Mutating a nanobody against SdhE

The target is the FAD assembly factor SdhE from Rhodobacterales: MIPGENPVTDTETRRKRLKIRAWRRGIKEMDLILGGYADAELAGMDDDQLALFEAVLGENDHDLYSWVTGQTSAPDRFAPLMAALGRRAAGLGR

The starting nanobody, numbered sequentially along its chain, is: QVQLVETGGGLVQAGGSLRLSCAASGNISSILFMGWFRQAPGKQRELVAAINLAGVTVYADSVKGRFTISRDNTKGSVYLQMNSLKPEDTAVYYCAARSLSSEGFEWNYWGRGTQVTVSS

The two are predicted to dock like this:
């Protein structure tokens, strides 16, 4: 386990763990959306943003997919992140 | 299945405007994303713009500020308003749709395309 609890070490370990969770989804589409977002954005997130992203990663993949595609509305607290994930989803594929 | 039909292509002078329309028919309730791609002779097909059910949009850098995608979910239609056209915009424009699919995140349905030619 990570021996230190200093803020820098904890944040780096947290980012690594969140990246793994983002890529380990039960739906291929959610791997690409969340994993791709994590690859692009995690390094720049502050603590509040990391907490929000962690909360989103805790949600059901079917719910996340429904929100990201616009089939249903996400909870208000997730709305800014869902807009960003929705843009990523719209740009995927060939 | 879904069928897509583009209209609105044609010849237009540089600086001009053109509006493409795409009508979907068939199982349109299954469509999650709609978009426009373009392909010039000898080039790879590229995404121009895409839009989800909630109206979230993405654009290629080369068209930002000049092109606007919009969608009518009730009709199953998608539109591309193209302003300030340049000769570089000359291409065949394809309407595309992505539905829920076990094959992942590929654009499932494609129109036959409509030619846009921008003359100087």
């Amino acid at each position: 386990m990570i021996p230190g609890e200093n803020p820098v070490t904890d944040t780096e370990t947290r980012r690594k763990r969140l990246k793994i969770r983002a890529w380990r989804r039960g739906i291929k589409e959610m791997d690409l959306i969340l994993g791709g977002y994590a690859d692009a954005e995690l390094a720049g997130m502050d603590d509040d943003q990391l907490a929000l992203f962690e909360a989103v990663l805790g949600e059901n993949d079917h719910d996340l997919y429904s929100w990201v595609t616009g089939q249903t509305s996400a909870p208000d607290r997730f709305a800014p992140l869902m807009a960003a994930l929705g843009r990523r989803a719209a740009g995927l594929g060939r | 299945q879904v069928q897509l039909v583009e209209t609105g292509g044609g010849l237009v002078q540089a600086g001009g405007s053109l509006r493409l329309s795409c009508a979907a028919s068939g199982n349109i309730s299954s469509i999650l994303f709609m978009g426009w791609f373009r392909q010039a002779p000898g080039k790879q097909r590229e995404l121009v713009a895409a839009i989800n059910l909630a109206g979230v949009t993405v654009y290629a850098d080369s068209v930002k500020g000049r092109f606007t995608i919009s969608r009518d979910n009730t009709k199953g239609s998608v539109y591309l308003q193209m302003n300030s056209l340049k000769p570089e915009d000359t291409a065949v424009y394809y309407c595309a749709a992505r539905s829920l699919s076990s094959e992942g995140f590929e654009w499932n349905y494609w129109g036959r395309g409509t030619q846009v030619t921008v003359s100087s």

All structures and binding effects described here are computed, and none has been measured.

The first trial is p.Leu32Ile + p.Leu100Ile. The binder's Leu32, in CDR1, rests against target Tyr65, Thr69 and Gln71, while its Leu100, in CDR3, has no stable contact. The substitutions are predicted to reduce affinity, so the starting design remains the baseline, the best design so far. No reliable complex emerges. Isoleucine branches closer to the backbone than leucine and may fit less well, though either mutation could be responsible.

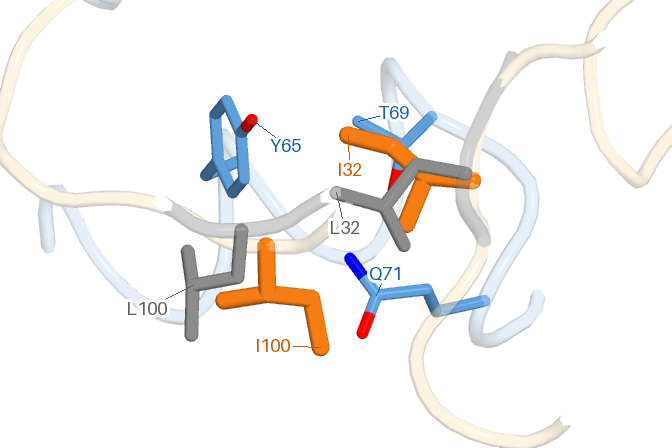
Mutations p.Leu32Ile + p.Leu100Ile near target Tyr65, Thr69 and Gln71, with old side chains gray, new ones orange and target residues blue. Dashes in these pictures mark polar contacts in a single prediction; the text goes by what most predictions agree on, which may be fewer bonds.

Next is p.Arg98Leu, in CDR3, where the arginine hydrogen-bonds to the backbone of target Ala89 and Leu92. The modelled change may render the binder less potent at binding, and it is dropped. The binding mode becomes uncertain. Leucine's side chain cannot make those bonds, which may matter in this design.

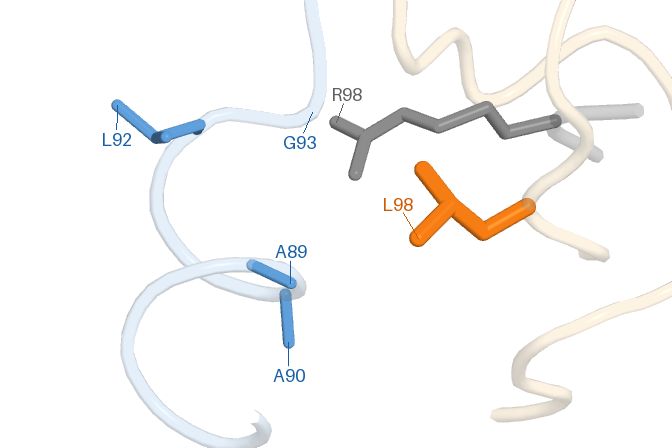
Mutation p.Arg98Leu near target Ala89 and Leu92.

In p.Val58Leu + p.Trp107Tyr, the binder's CDR2 valine touches target Ala90, and its CDR3 tryptophan bonds to the target's Leu92 backbone and lies against Gly93 and Arg94. Predicted binding is improved, and both mutations enter the baseline. Leu58 still touches Ala90, Tyr107 hydrogen-bonds to that residue's backbone, and binder Leu47 gains contact with Arg94. The pair may fit this helix end better, but their contributions cannot be separated.

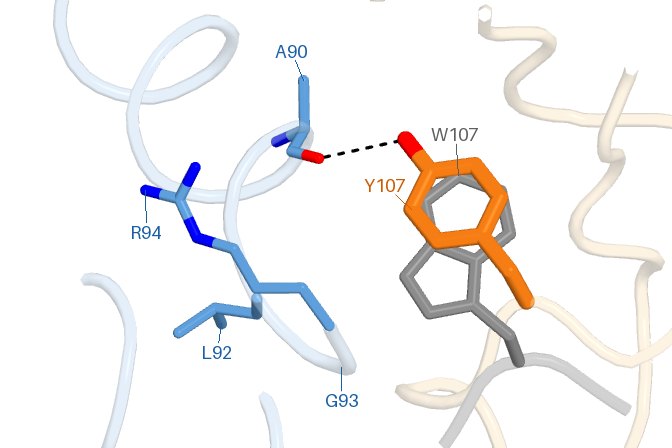
Mutation p.Trp107Tyr near target Ala90, Leu92, Gly93 and Arg94.

The following trial, p.Thr57Trp + p.Tyr107Glu, replaces a CDR2 threonine that grazes target Arg87 and the tyrosine bonded to target Ala90. Calculations indicate that it strongly disfavors complex formation, and the baseline stands. The variant has no dependable placement. Glutamate may be poorly suited to backbone carbonyls, or tryptophan may be too bulky.

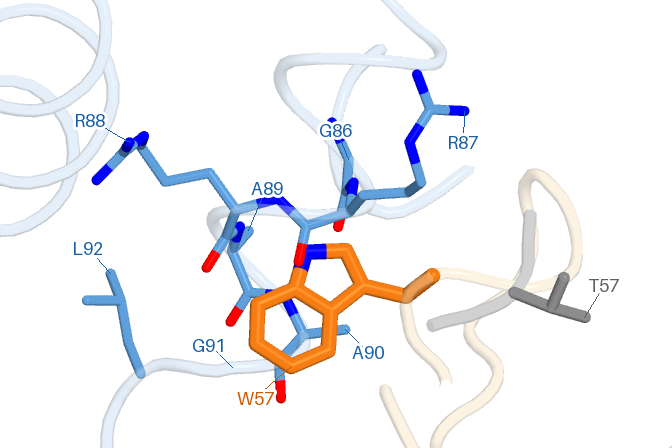
Mutation p.Thr57Trp, laid onto the earlier design's pose, near target Gly86 through Leu92.

Now p.Leu32Ile is tried alone, replacing the binder leucine that meets target Tyr65, Thr69 and Gln71. The variant is predicted to be the weaker binder and is discarded. Ile32 retains only Thr69, while binder Leu47 loses target Arg94 and binder Val56 loses Gly86 and Arg87. Since the two isomers are similarly hydrophobic, shape is the likely cause.

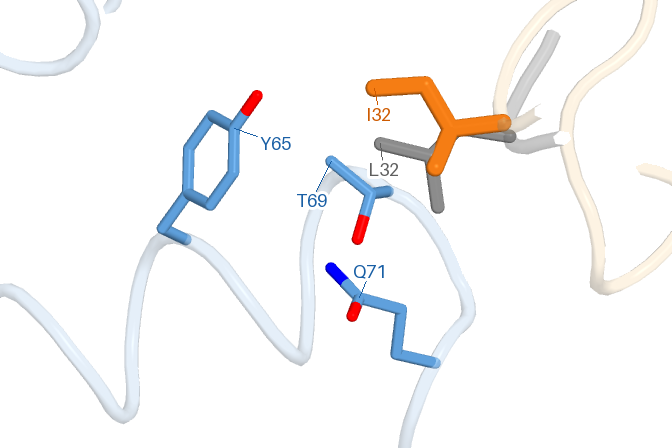
Mutation p.Leu32Ile near target Tyr65, Thr69 and Gln71.

With p.Thr57Gln + p.Leu100Arg, the outgoing residues only brush the target, at Arg87 and Gln71 respectively. The computed outcome is a binder likely tighter than the baseline, so both are kept. Gln57 remains peripheral, but Arg100 hydrogen-bonds to Gln71. A long hydrogen-bond donor suits that polar partner and plausibly explains the gain, although it is not tested alone.

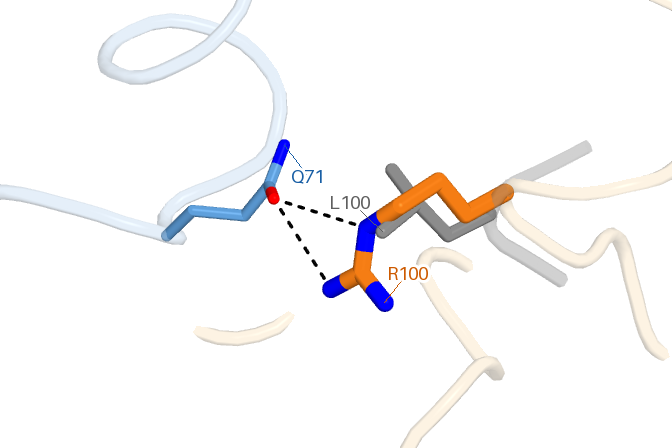
Mutation p.Leu100Arg near target Gln71.

The pair p.Val56Ala + p.Gln57Thr changes CDR2, where the valine now contacts target Ala83, Gly86 and Arg87 and the glutamine skims Arg87. These substitutions are expected to reduce affinity and are not retained. Ala56 hardly reaches Ala83 and Arg87, Thr57 stays marginal, and binder Arg98 loses its bond to target Leu92. Alanine is probably too short to cover the helix, though the reversion at 57 may contribute.

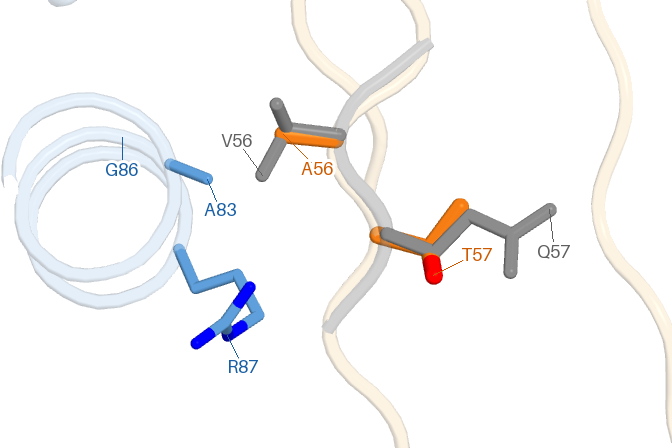
Mutations p.Val56Ala + p.Gln57Thr near target Ala83, Gly86 and Arg87.

Mutation p.Phe105Tyr adds a hydroxyl to a CDR3 residue that contacts target Glu29, Leu32 and Leu92 and shares a backbone hydrogen bond with Gly93. It may render the binder more potent in the modelled complex, and it joins the baseline. Tyr105 keeps the three packing partners but lacks the Gly93 bond, so the contacts do not explain the gain.

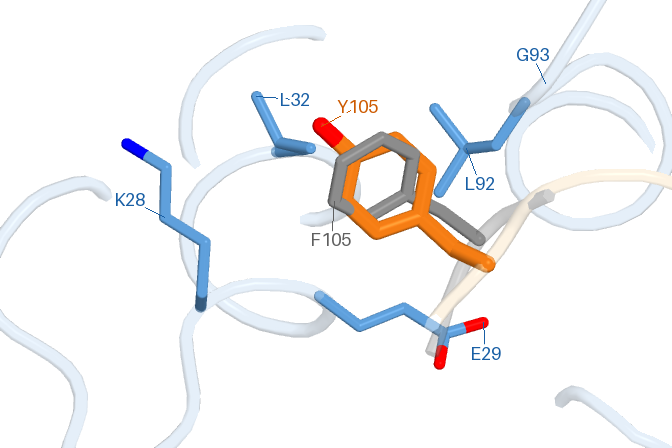
Mutation p.Phe105Tyr near target Glu29, Leu32, Leu92 and Gly93.

Next comes p.Phe33Leu + p.Asn52Ser. The binder's CDR1 phenylalanine spans target Thr69, Ala89 and Ala90, and its CDR2 asparagine touches Thr69 and bonds to the Val68 backbone. Predicted binding is severely impaired, leaving the baseline in place. No convincing complex forms. Both replacements are smaller, so leucine may fail to bridge the two helices, or serine may fall short of the backbone.

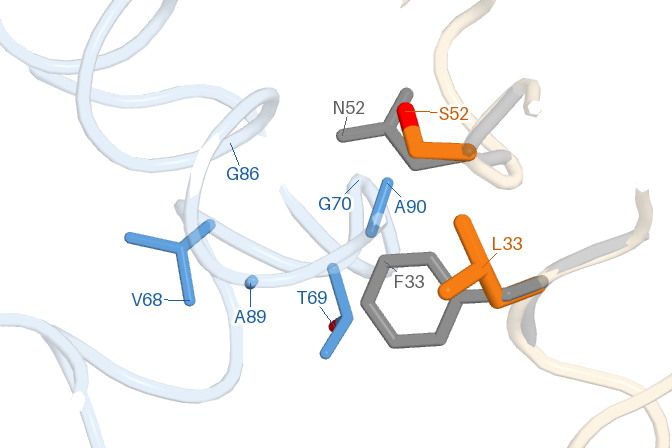
Mutations p.Phe33Leu + p.Asn52Ser, laid onto the earlier design's pose, near target Val68, Thr69, Ala89 and Ala90.

In p.Gly104Ala + p.Tyr107Met, the CDR3 glycine lies just within reach of target Glu29, and the tyrosine bonds to target Ala90. Calculations indicate that complex formation is strongly disfavored, and neither mutation is kept. The binder's position is unresolved. Methionine lacks the ring and hydroxyl, while alanine may restrict a loop shape that glycine allows.

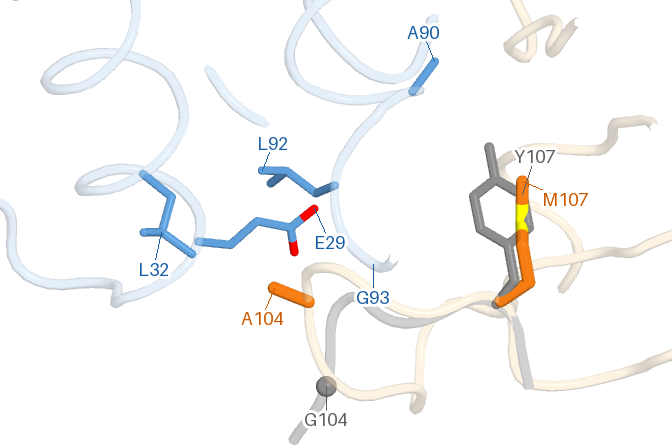
Mutations p.Gly104Ala + p.Tyr107Met, laid onto the earlier design's pose, near target Glu29 and Ala90.

The trial p.Phe33Glu + p.Leu53Thr removes the ring on target Thr69, Ala89 and Ala90, along with a CDR2 leucine that touches Gly70 and Gln71 and bonds backbone to backbone with Thr69. This variant is predicted to be much the weaker binder and is set aside. It yields no trustworthy pose. Burying a charge against alanines is probably costly, and threonine may cover the target loop poorly.

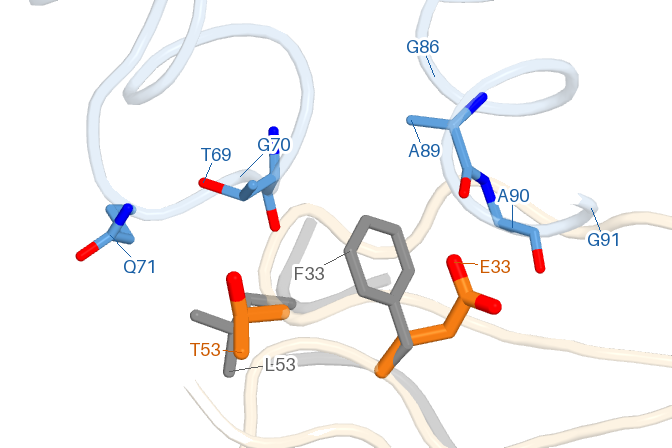
Mutations p.Phe33Glu + p.Leu53Thr, laid onto the earlier design's pose, near target Thr69, Gly70, Gln71, Ala89 and Ala90.

For p.Arg100Ser + p.Tyr107His, the arginine only grazes target Gln71 in the current model, while the tyrosine holds its bond to target Ala90. The computed outcome is a binder likely far looser than the baseline, which stays. Again the placement is uncertain. Both new side chains can hydrogen-bond, but they may be too short to reach these partners.

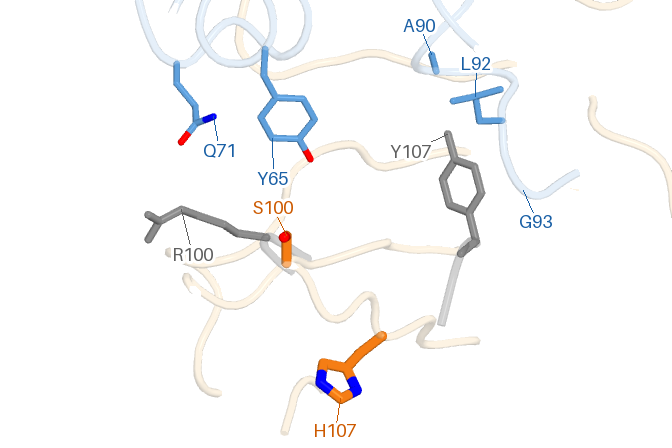
Mutations p.Arg100Ser + p.Tyr107His, laid onto the earlier design's pose, near target Gln71 and Ala90.

The combination p.Leu58Trp + p.Tyr107Val replaces two binder residues that meet target Ala90. It is predicted to reduce affinity and is not adopted. The binder shifts, with Trp58 bonding to the target's Ala83 backbone and lying on Gly86 and Arg87, while Val107 has no lasting contact. Binder Phe33, Ala54 and Arg100 gain contacts, and Leu47, Ala50 and Val56 lose some. The new interactions apparently fail to offset the lost hold around Ala90.

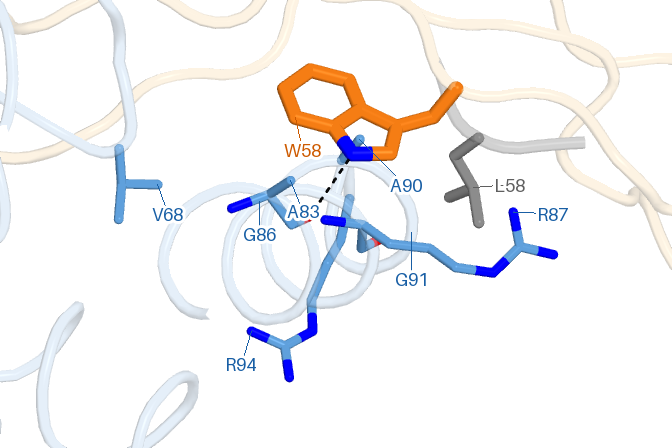
Mutation p.Leu58Trp near target Ala83, Gly86, Arg87 and Ala90.

In p.Arg98Ile + p.Tyr105Phe, the arginine has a salt bridge with target Glu29 and bonds to the Ala89 and Leu92 backbone, and the tyrosine contacts target Glu29, Leu32 and Leu92. The pair may render the binder more potent, according to the prediction, and both are carried forward. Ile98 makes no consistent contact, but Phe105 settles against target Glu29, Ile33, Tyr65 and Ala89. Binder Gly104 gains a backbone hydrogen bond to Glu29 and Tyr107 adds Gly93 and Arg94, while Leu47, Ala50 and Val56 each lose a contact.

This variant differs only at 98 from the earlier Phe105 baseline that Tyr105 surpassed, suggesting that isoleucine helps, perhaps by letting CDR3 repack. Leucine fared worse there in the starting design, so side-chain shape or the surrounding mutations probably matter.

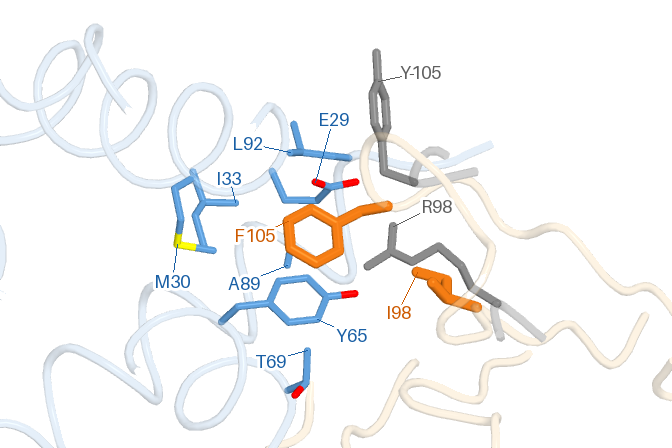
Mutations p.Arg98Ile + p.Tyr105Phe near target Glu29, Ile33, Tyr65, Ala89 and Leu92.

With p.Asn52His + p.Gln57Lys, the binder gives up the asparagine that meets target Val68 and Thr69 and the glutamine bordering Arg87. Predicted binding is greatly impaired, and the baseline holds. No credible complex is found. Histidine may not reproduce asparagine's bonding geometry, and lysine may be repelled by Arg87.

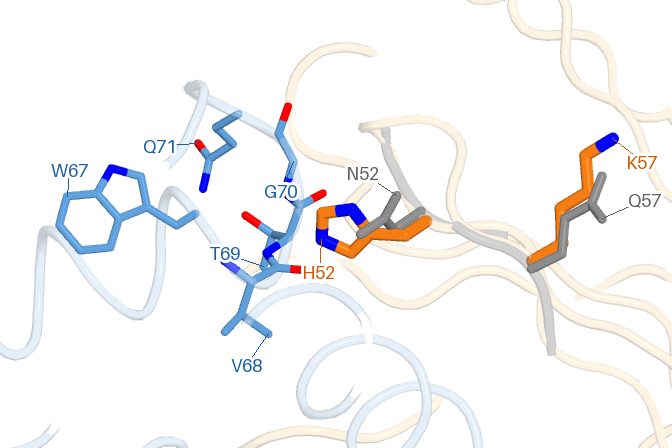
Mutations p.Asn52His + p.Gln57Lys, laid onto the earlier design's pose, near target Val68 and Thr69.

Mutation p.Glu103Asp shortens a CDR3 residue that lightly touches target Glu29. Calculations indicate that it is about neutral toward complex formation, so the baseline is retained. Asp103 forms a salt bridge with target Lys28 but sits near the like-charged Glu29, and binder Tyr107 adds packing on Ala90. Attraction and repulsion may roughly cancel.

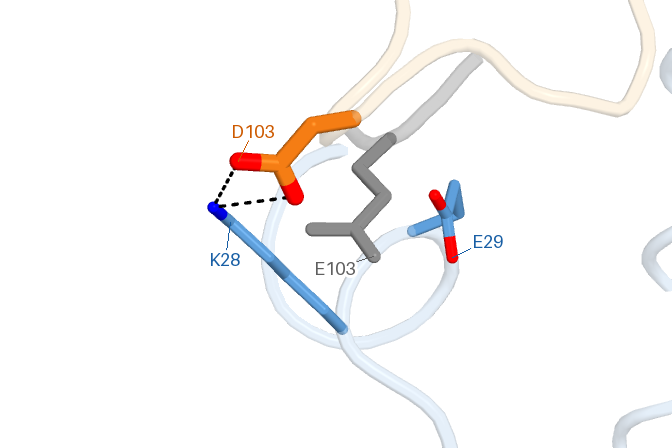
Mutation p.Glu103Asp near target Lys28 and Glu29.

The best design overall carries p.Thr57Gln + p.Val58Leu + p.Arg98Ile + p.Leu100Arg + p.Trp107Tyr. It has a confidently modelled interface and is predicted to bind far better than the start.

Its sequence is: QVQLVETGGGLVQAGGSLRLSCAASGNISSILFMGWFRQAPGKQRELVAAINLAGVQLYADSVKGRFTISRDNTKGSVYLQMNSLKPEDTAVYYCAAISRSSEGFEYNYWGRGTQVTVSS

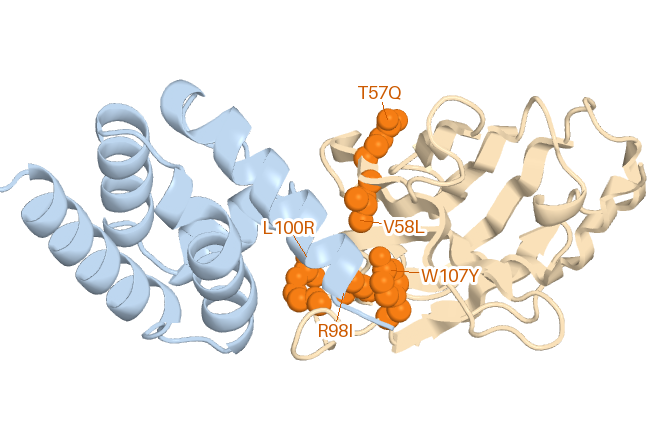
The final complex, with the target pale blue, the binder pale orange and side chains that differ from the start as orange spheres.

The predictions favor well-fitted hydrophobic side chains on this target's helices. Binder Leu32 covers target Tyr65, Thr69 and Gln71, Phe33 bridges Thr69 to Ala89 and Ala90, and Phe105 supplies a ring beside Ile33 and Tyr65. Binder Val56 and Leu58 provide medium-sized packing along target Ala83 to Ala90, while Leu53 covers Gly70 and Gln71.

They also favor hydrogen bonds of the right reach, from binder Asn52 to the target's Val68 backbone, Tyr107 to the Ala90 backbone and Arg100 to Gln71, supported by the main chains of binder Leu53 and Gly104. Position 98 can do without direct contact. The predictions disfavor isoleucine at binder position 32 and, with the caveat that these were tried only in pairs, smaller or charged residues at 33, replacement of Asn52, alanine at 56, and glutamate, methionine, histidine or valine at 107. A salt bridge to target Lys28 offers little predicted benefit when it also places an acid beside Glu29.